# Nanobody substitutions against an Rx N-terminal domain-containing protein

The target was an Rx N-terminal domain-containing protein from Solanoideae.

Target sequence: MAYGAITCLMRTIHQSMELTGCDLQPFYEKLECLRAILEKPWKATDDVEALTSLEAEITELAYSAEDMIDLVSSKVFIAQNVEERSRSMWELLFVLEQALECIDSTMKQWMATSYRMKDLKVQTYLLPVYLNML

Starting nanobody, numbered sequentially along the chain: QVQLQESGGGLVQPGGSLRLSCAASGLTDGQYLISWYRQAPGKERELVATTALRYPMEQYADSVKGRFTISRDNAKNTVSLQMNSLKPEDTAVYYCNLFSRRGDDEDEYWGQGTQVTVSS

Folding the sequences together gives this model.
Amino acid sequence: MAYGAITCLMRTIHQSMELTGCDLQPFYEKLECLRAILEKPWKATDDVEALTSLEAEITELAYSAEDMIDLVSSKVFIAQNVEERSRSMWELLFVLEQALECIDSTMKQWMATSYRMKDLKVQTYLLPVYLNML
Amino acid sequence: QVQLQESGGGLVQPGGSLRLSCAASGLTDGQYLISWYRQAPGKERELVATTALRYPMEQYADSVKGRFTISRDNAKNTVSLQMNSLKPEDTAVYYCNLFSRRGDDEDEYWGQGTQVTVSS
Repeated sequence: MAYGAITCLMRTIHQSMELTGCDLQPFYEKLECLRAILEKPWKATDDVEALTSLEAEITELAYSAEDMIDLVSSKVFIAQNVEERSRSMWELLFVLEQALECIDSTMKQWMATSYRMKDLKVQTYLLPVYLNML
Repeated sequence: QVQLQESGGGLVQPGGSLRLSCAASGLTDGQYLISWYRQAPGKERELVATTALRYPMEQYADSVKGRFTISRDNAKNTVSLQMNSLKPEDTAVYYCNLFSRRGDDEDEYWGQGTQVTVSS
């Protein structure tokens, strides 16, 4: 279930913050919002096969992200000097951005499939923290 | 097309302060790592301080921790280095450095450098 996979990813991000000292709270909070979307019950008219397939994709993306975060967090931890640590921390941010972008894109498809009858507008749950920077 | 412009160098007495600025232009959508390096005569260039442009991840060389502070002004695409309690061993040319990453592409840019001299 995608809800549980996102919960595990959120826990991994929290552990990575403690290990590395990187401020990853914006990624944690974004996933919290996305996870809340998955709590909504399916409607009787929903395409169950399509929604199940999209949830499986989100689940795989979340587990893959955890593996990459663990790997790069290890690089931060073992860094021998400030230059190595800084580059590894920057890599960690890049991996997280890419992972959340993929999860967000798949979540948008999930929402569109779940709400194709246009009964409700779904608010954007994207926090634009990493999109505000230039 | 990315260009970096440093300013703020000069001559100060020991214990004094200076503030360096690096203005970046030509930035596109992407991830940026911005750093200050310094090079003293006869020595290799060394990292002084670094941060990501979009996320606070400030890191400092041990020799400057507690005395130097890197900060960002994302509205102006400017990174600054506040240097307090300056010592003669801080004398060097200070360079602004930027790494950019967009997808698989990685590029590095350097400023021209600004001289900092700490002397009695």

Nothing was measured in the lab: every structure and every effect on binding was a computed prediction.

## Leu27→Tyr

The starting design served as the first template, and its Leu27, in CDR1, had no steady contact with the target. With Leu27→Tyr, the binder was predicted to bind about as tightly. Tyrosine made no steady contact either, which probably explains the indifference, although some contacts shifted elsewhere. The template was kept.

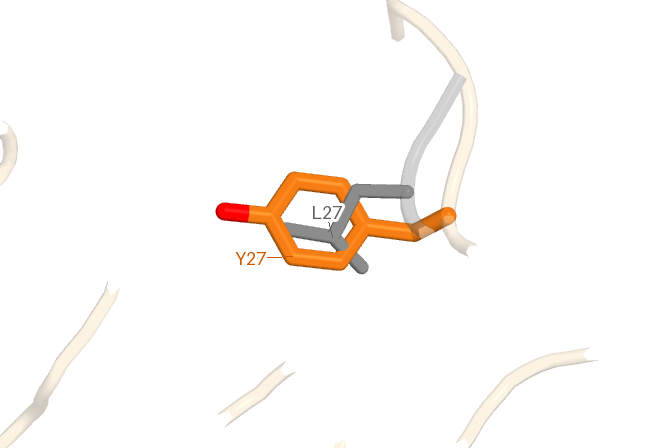
Leu27→Tyr with the old binder laid onto the new pose, the old side chain gray and the new one orange; no target residue (blue in the close-ups) is near enough to draw. Here and below, any dashes link polar atoms that lie close in one sampled model; some don't hold up in repeat predictions, and the text doesn't count them.

## Phe99→Leu

Phe99, in CDR3, packed against the target's Arg87 and Trp90. Set against the template, the Phe99→Leu variant was a stronger predicted binder and replaced it. Leucine kept both partners, so the contacts alone did not explain the gain. A smaller, more flexible hydrophobic side chain may have fitted more comfortably beside the tryptophan ring.

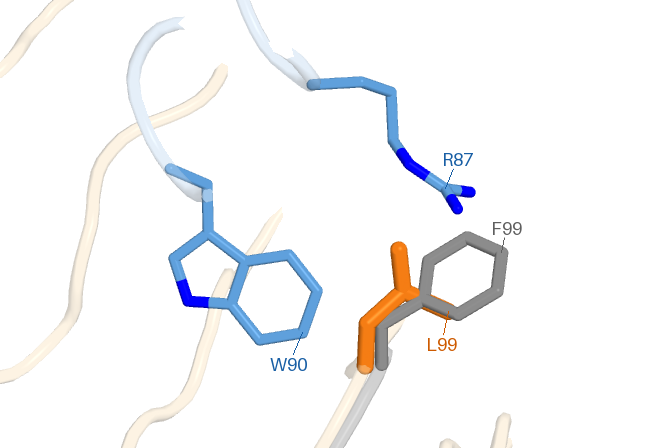
Phe99→Leu beside the target's Arg87 and Trp90.

## Tyr32→Phe + Ala52→Thr

Tyr32 in CDR1 only grazed the target's Trp90, while Ala52 in CDR2 lay at the fringe of target Trp90 and Leu93. The variant's modelled binding paralleled that of the template, which stayed. Phe32 remained peripheral, and Thr52 packed on both target residues. Losses elsewhere, including the hydrogen bond from the binder's Tyr55 to the target's Glu97, may have offset that packing.

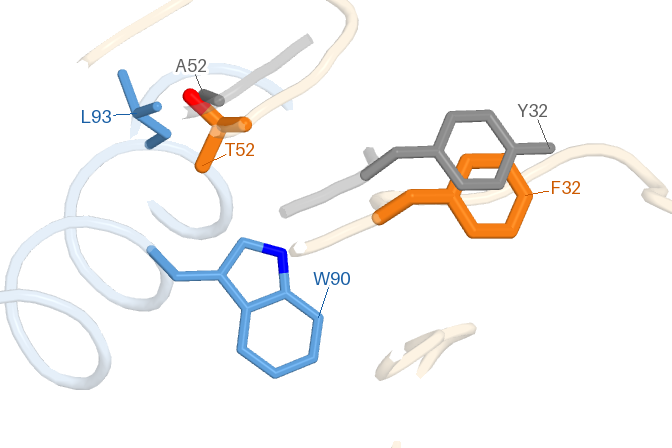
Tyr32→Phe + Ala52→Thr with the target's Trp90 and Leu93.

## Arg101→Trp

Arg101, in CDR3, lay against the target's Trp90 and Phe94. The prediction for Arg101→Trp was a large affinity loss, and the variant was dropped. It could not be placed reliably on the target, leaving no new contacts to read. Arginine can lay its flexible chain and positive charge along aromatic rings, and a rigid, neutral indole was plausibly a poor substitute.

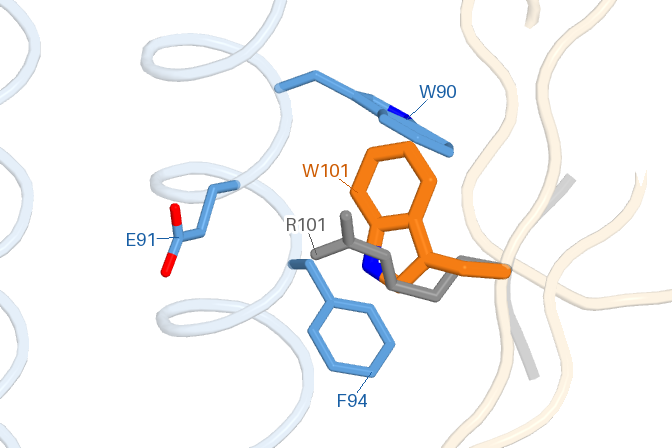
Arg101→Trp laid onto the template's pose, near the target's Trp90, Glu91 and Phe94.

## Leu33→Gly + Arg54→Ser

Leu33 in CDR1 packed on the target's Trp90, and Arg54 in CDR2 just brushed the target's Glu97. Together, the substitutions greatly impaired predicted binding and were discarded. No dependable complex emerged. Glycine removes a hydrophobic side chain and loosens the backbone, making it the likelier cause, but the two effects were not separated.

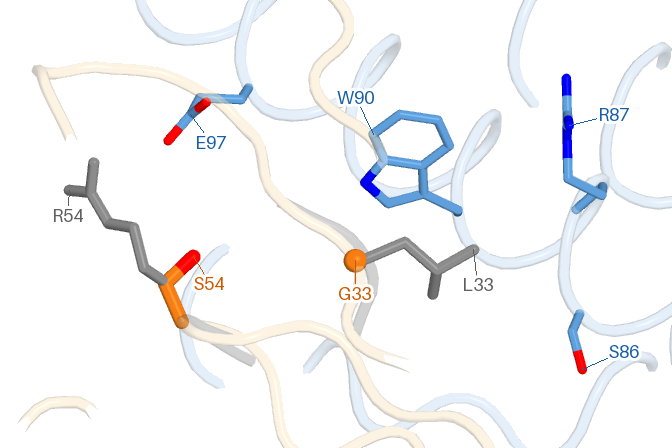
Leu33→Gly + Arg54→Ser laid onto the template's pose, with the target's Ser86, Arg87, Trp90 and Glu97.

## Leu33→Trp + Met57→Lys

Leu33 rested on the target's Trp90, while Met57 in CDR2 reached across target Ser86, Met89, Trp90 and Leu93. With this pair, the binder was expected to bind far less tightly, so the template stood. The binding position was uncertain. Tryptophan may have crowded the interface, and lysine would have put a charge against a mostly nonpolar patch; either could have been enough.

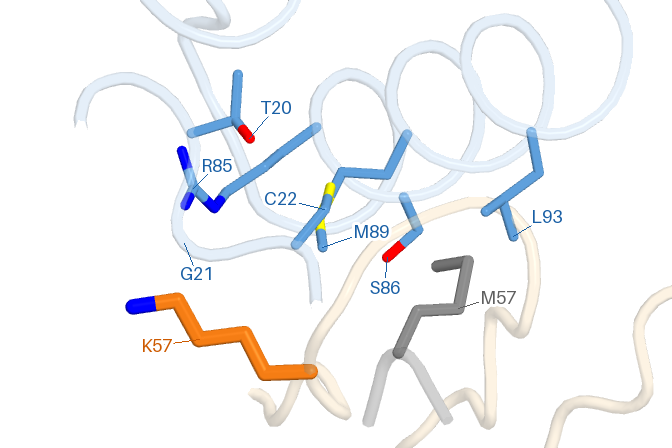
Met57→Lys laid onto the template's pose, with target residues including Ser86, Met89 and Leu93.

## Thr50→Ser + Arg54→Lys

These CDR2 residues made only marginal contact, Thr50 with the target's Ser86 and Arg54 with its Glu97. The variant was a stronger binder in the prediction and became the template. Ser50 hydrogen-bonded to target Ser86, Lys54 formed a salt bridge with target Glu97, and the binder's framework Tyr37 gained packing on target Glu83. The shorter side chains may have placed their polar groups better, though neither substitution could be credited alone.

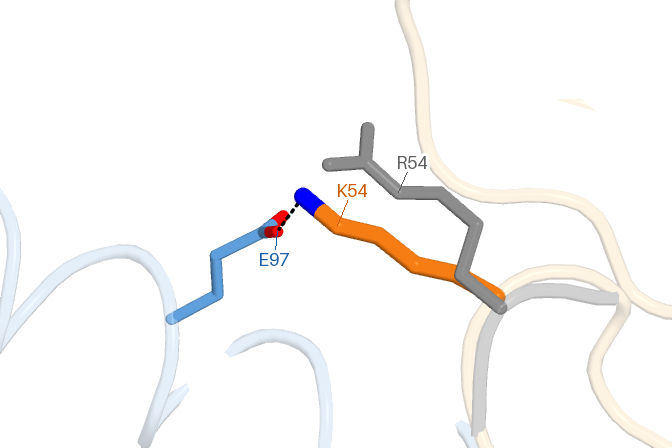
Arg54→Lys beside the target's Glu97.

## Leu33→Tyr

In the new template, Leu33 packed against the target's Arg87 and Trp90. The Leu33→Tyr variant underperformed the template in modelled binding and was set aside. Tyrosine reached the target's Ser86, Met89 and Trp90, but the binder's Tyr37 lost its hold on target Glu83, and the Lys54 salt bridge broke. The larger ring seemed to have shifted the binder, trading established contacts for less useful ones.

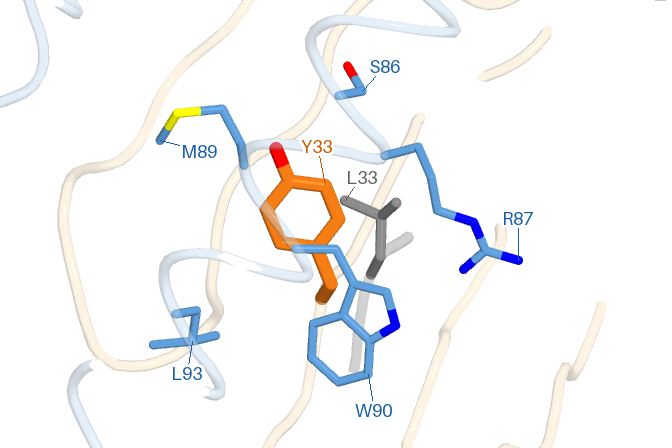
Leu33→Tyr among the target's Ser86, Arg87, Met89, Trp90 and Leu93.

## Ser50→Thr + Arg101→Lys

Ser50 hydrogen-bonded to the target's Ser86, and Arg101 packed on its Trp90 and Phe94. The pair was predicted to have little effect on affinity, and the template was retained. Thr50 lost the hydrogen bond, while Lys101 kept both aromatic partners. This suggested that the bond was dispensable and that another long, positive side chain could serve at 101, unless opposing effects had cancelled.

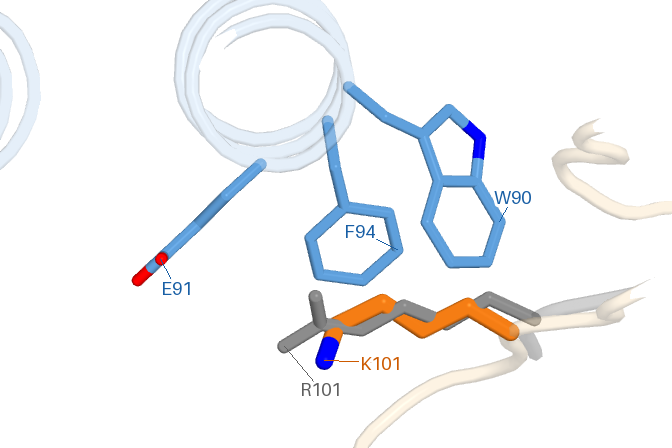
Arg101→Lys near the target's Trp90, Glu91 and Phe94.

## Tyr55→Leu + Arg101→Ser

Tyr55, in CDR2, packed on the target's Phe27 and Leu93 and hydrogen-bonded to its Glu97; Arg101 covered target Trp90 and Phe94. The substitutions severely impaired computed binding and were not kept. No trustworthy arrangement of the complex was found. Leucine lacks tyrosine's ring and hydroxyl, and serine lacks arginine's reach and charge, so two anchors were probably weakened at once.

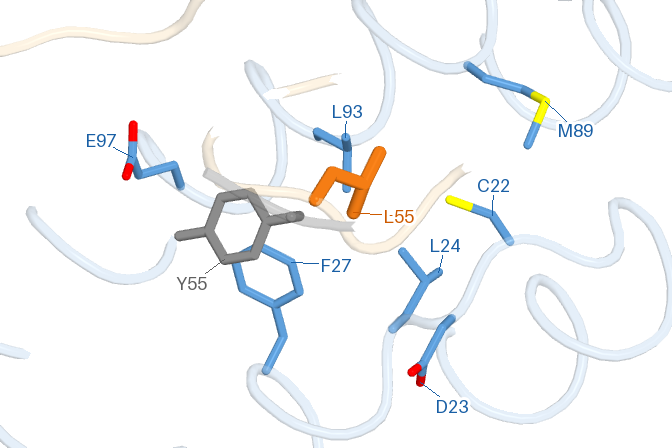
Tyr55→Leu laid onto the template's pose, with target residues including Phe27, Leu93 and Glu97.

## Tyr55→Glu + Ser100→Asp

Tyr55 again started against the target's Phe27, Leu93 and Glu97, while Ser100 in CDR3 scarcely reached target Trp90. With these substitutions, the binder was predicted to bind less tightly, and the template stayed. Glu55 kept only the Leu93 packing and brought a negative charge close to target Glu97, which lost its salt bridge to the binder's Lys54. Repulsion and lost packing were plausible causes, although the still-peripheral Asp100 could have contributed.

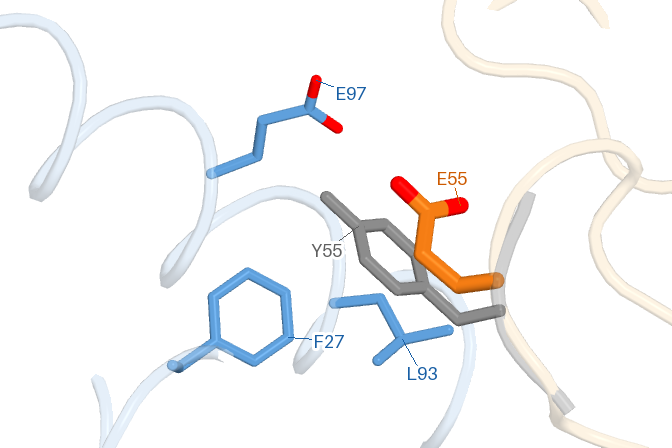
Tyr55→Glu with the target's Phe27, Leu93 and Glu97.

## Ala52→Glu

Ala52 made only glancing contact with the target's Trp90 and Leu93. Against the template, the Ala52→Glu variant was a roughly equivalent predicted binder and was not adopted. Glutamate packed on target Leu93, and the binder's Gln31 left target Trp90 to hydrogen-bond with the backbone of Leu93 and Phe94. As with threonine, extra contact from position 52 brought no evident benefit, suggesting a tolerant site.

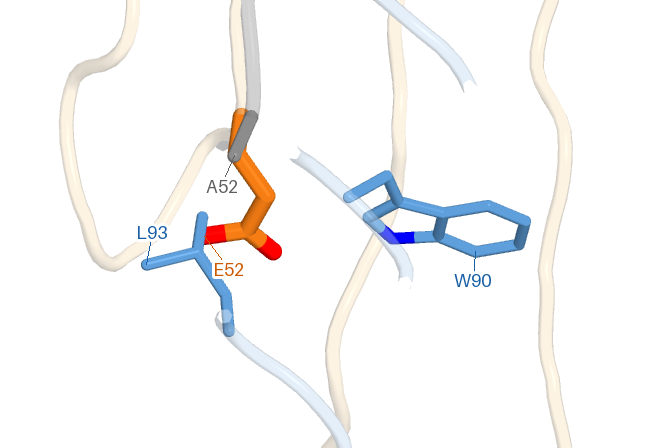
Ala52→Glu beside the target's Trp90 and Leu93.

## Arg102→Asp

Arg102, in CDR3, had no lasting contact with the target. The Arg102→Asp variant's modelled binding roughly matched that of the template, which was kept. Aspartate also stayed clear of the target, probably explaining why a charge reversal mattered so little right next to the sensitive position 101.

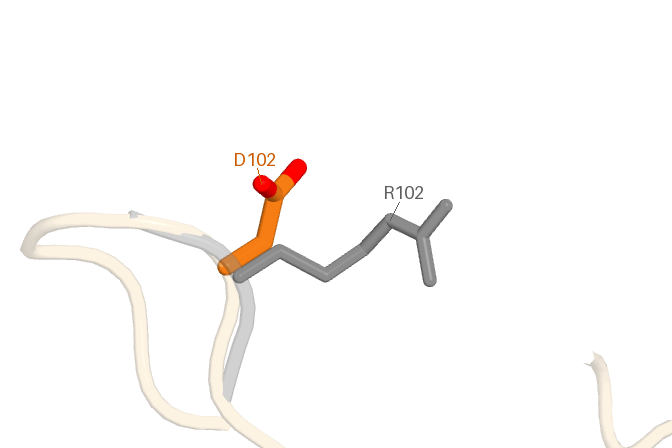
Arg102→Asp, with no target residue near enough to draw.

## Gln31→Phe + Lys54→Asp

Gln31, in CDR1, packed on the target's Trp90 and Phe94 and hydrogen-bonded to its Glu97, which also formed the salt bridge with Lys54. The prediction was an affinity gain, and this variant became the template. Phe31 spread across target Trp90, Leu93, Phe94 and Glu97, while Asp54 made no steady contact. The binder's Glu106 also gained packing on target Trp90. An aromatic ring on this largely hydrophobic surface was the likely benefit, though it was not tested alone. The salt bridge was evidently not essential.

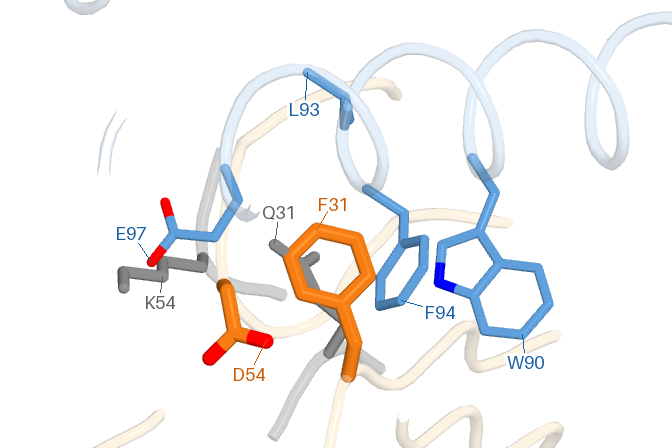
Gln31→Phe + Lys54→Asp with the target's Trp90, Leu93, Phe94 and Glu97.

## Leu33→Asn + Leu99→Val

Both leucines packed on the target's Trp90, and Leu99 also met its Arg87. The pair sharply impaired predicted binding and was discarded. Asn33 and Val99 still touched the tryptophan, but valine no longer reached target Arg87, and the binder's Met57 and Glu106 both lost contact with Trp90. A polar residue at 33 and a shorter one at 99 may have loosened the hydrophobic cluster around that ring.

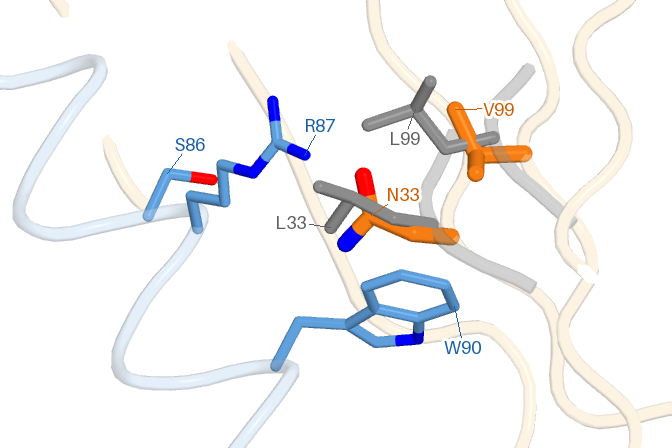
Leu33→Asn + Leu99→Val near the target's Ser86, Arg87 and Trp90.

## Phe31→Leu + Leu33→Arg

Phe31 covered the target's Trp90, Leu93, Phe94 and Glu97, and Leu33 adjoined the same tryptophan. With both replaced, the binder was expected to bind less tightly, so the template remained. Leu31 kept the hydrophobic partners but lost Glu97, and Arg33 still packed on Trp90. The backbone hydrogen bond from the binder's Tyr32 to target Trp90 disappeared, suggesting that one or both substitutions had unsettled CDR1.

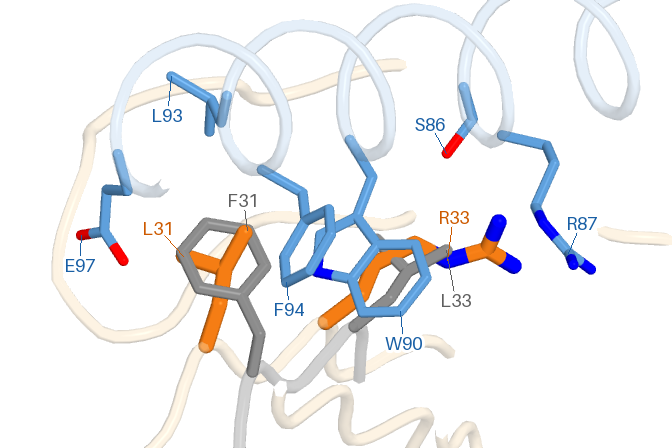
Phe31→Leu + Leu33→Arg with target residues including Trp90, Leu93, Phe94 and Glu97.

## Leu33→Ile + Arg101→Met

Leu33 and Arg101 both packed on the target's Trp90, with Arg101 extending to its Phe94. The variant was a far weaker predicted binder than the template and was dropped. Both new residues kept those partners, and the binder's Ser50 and Ala52 gained contact with Trp90. However, its Phe31 and Tyr32 lost their contacts with that residue, and Tyr37 lost its hydrogen bond to target Glu83. Isoleucine's different branching, the missing charge at 101, or both may have reseated the binder.

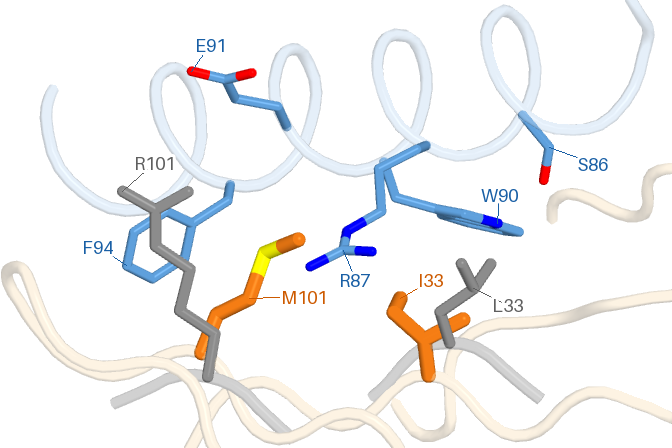
Leu33→Ile + Arg101→Met with target residues including Arg87, Trp90, Glu91 and Phe94.

## The final design and the target's preferences

The best design carried Gln31→Phe, Thr50→Ser, Arg54→Asp (by way of lysine) and Phe99→Leu. Its interface was confidently modelled, and its predicted binding was far better than that of the starting nanobody.

Final sequence: QVQLQESGGGLVQPGGSLRLSCAASGLTDGFYLISWYRQAPGKERELVASTALDYPMEQYADSVKGRFTISRDNAKNTVSLQMNSLKPEDTAVYYCNLLSRRGDDEDEYWGQGTQVTVSS

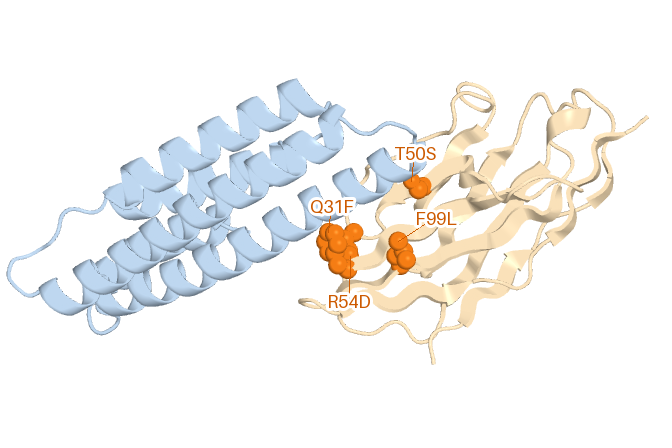
The final complex, with the target pale blue, the binder pale orange and the side chains that differ from the start as orange spheres.

The predictions favored hydrophobic packing around the target's helical Trp90 and the neighboring Met89, Leu93 and Phe94. On the binder, this meant an aromatic ring at 31, leucine at 33 and 99, and a long, positive arginine or lysine at 101. Met57 and Tyr55 extended the patch, with the tyrosine also reaching target Phe27 and hydrogen-bonding to Glu97; both were replaced only in paired substitutions, so the case for them was less direct.

Polar contacts bordered this core: binder Tyr37 with target Glu83, Ser50 with Ser86, Gln59 with Arg85, and Glu106 with Arg87. Binder positions 27, 52 and 102 tolerated the substitutions tried, and position 54 did not need a positive charge.

The predictions argued against tryptophan at 101 and, less directly, against removing the charge there, shortening Leu99, or putting a charge at 55 or 57. They also favored leaving Leu33 alone: every variant that replaced it fared worse, although only tyrosine was tested by itself.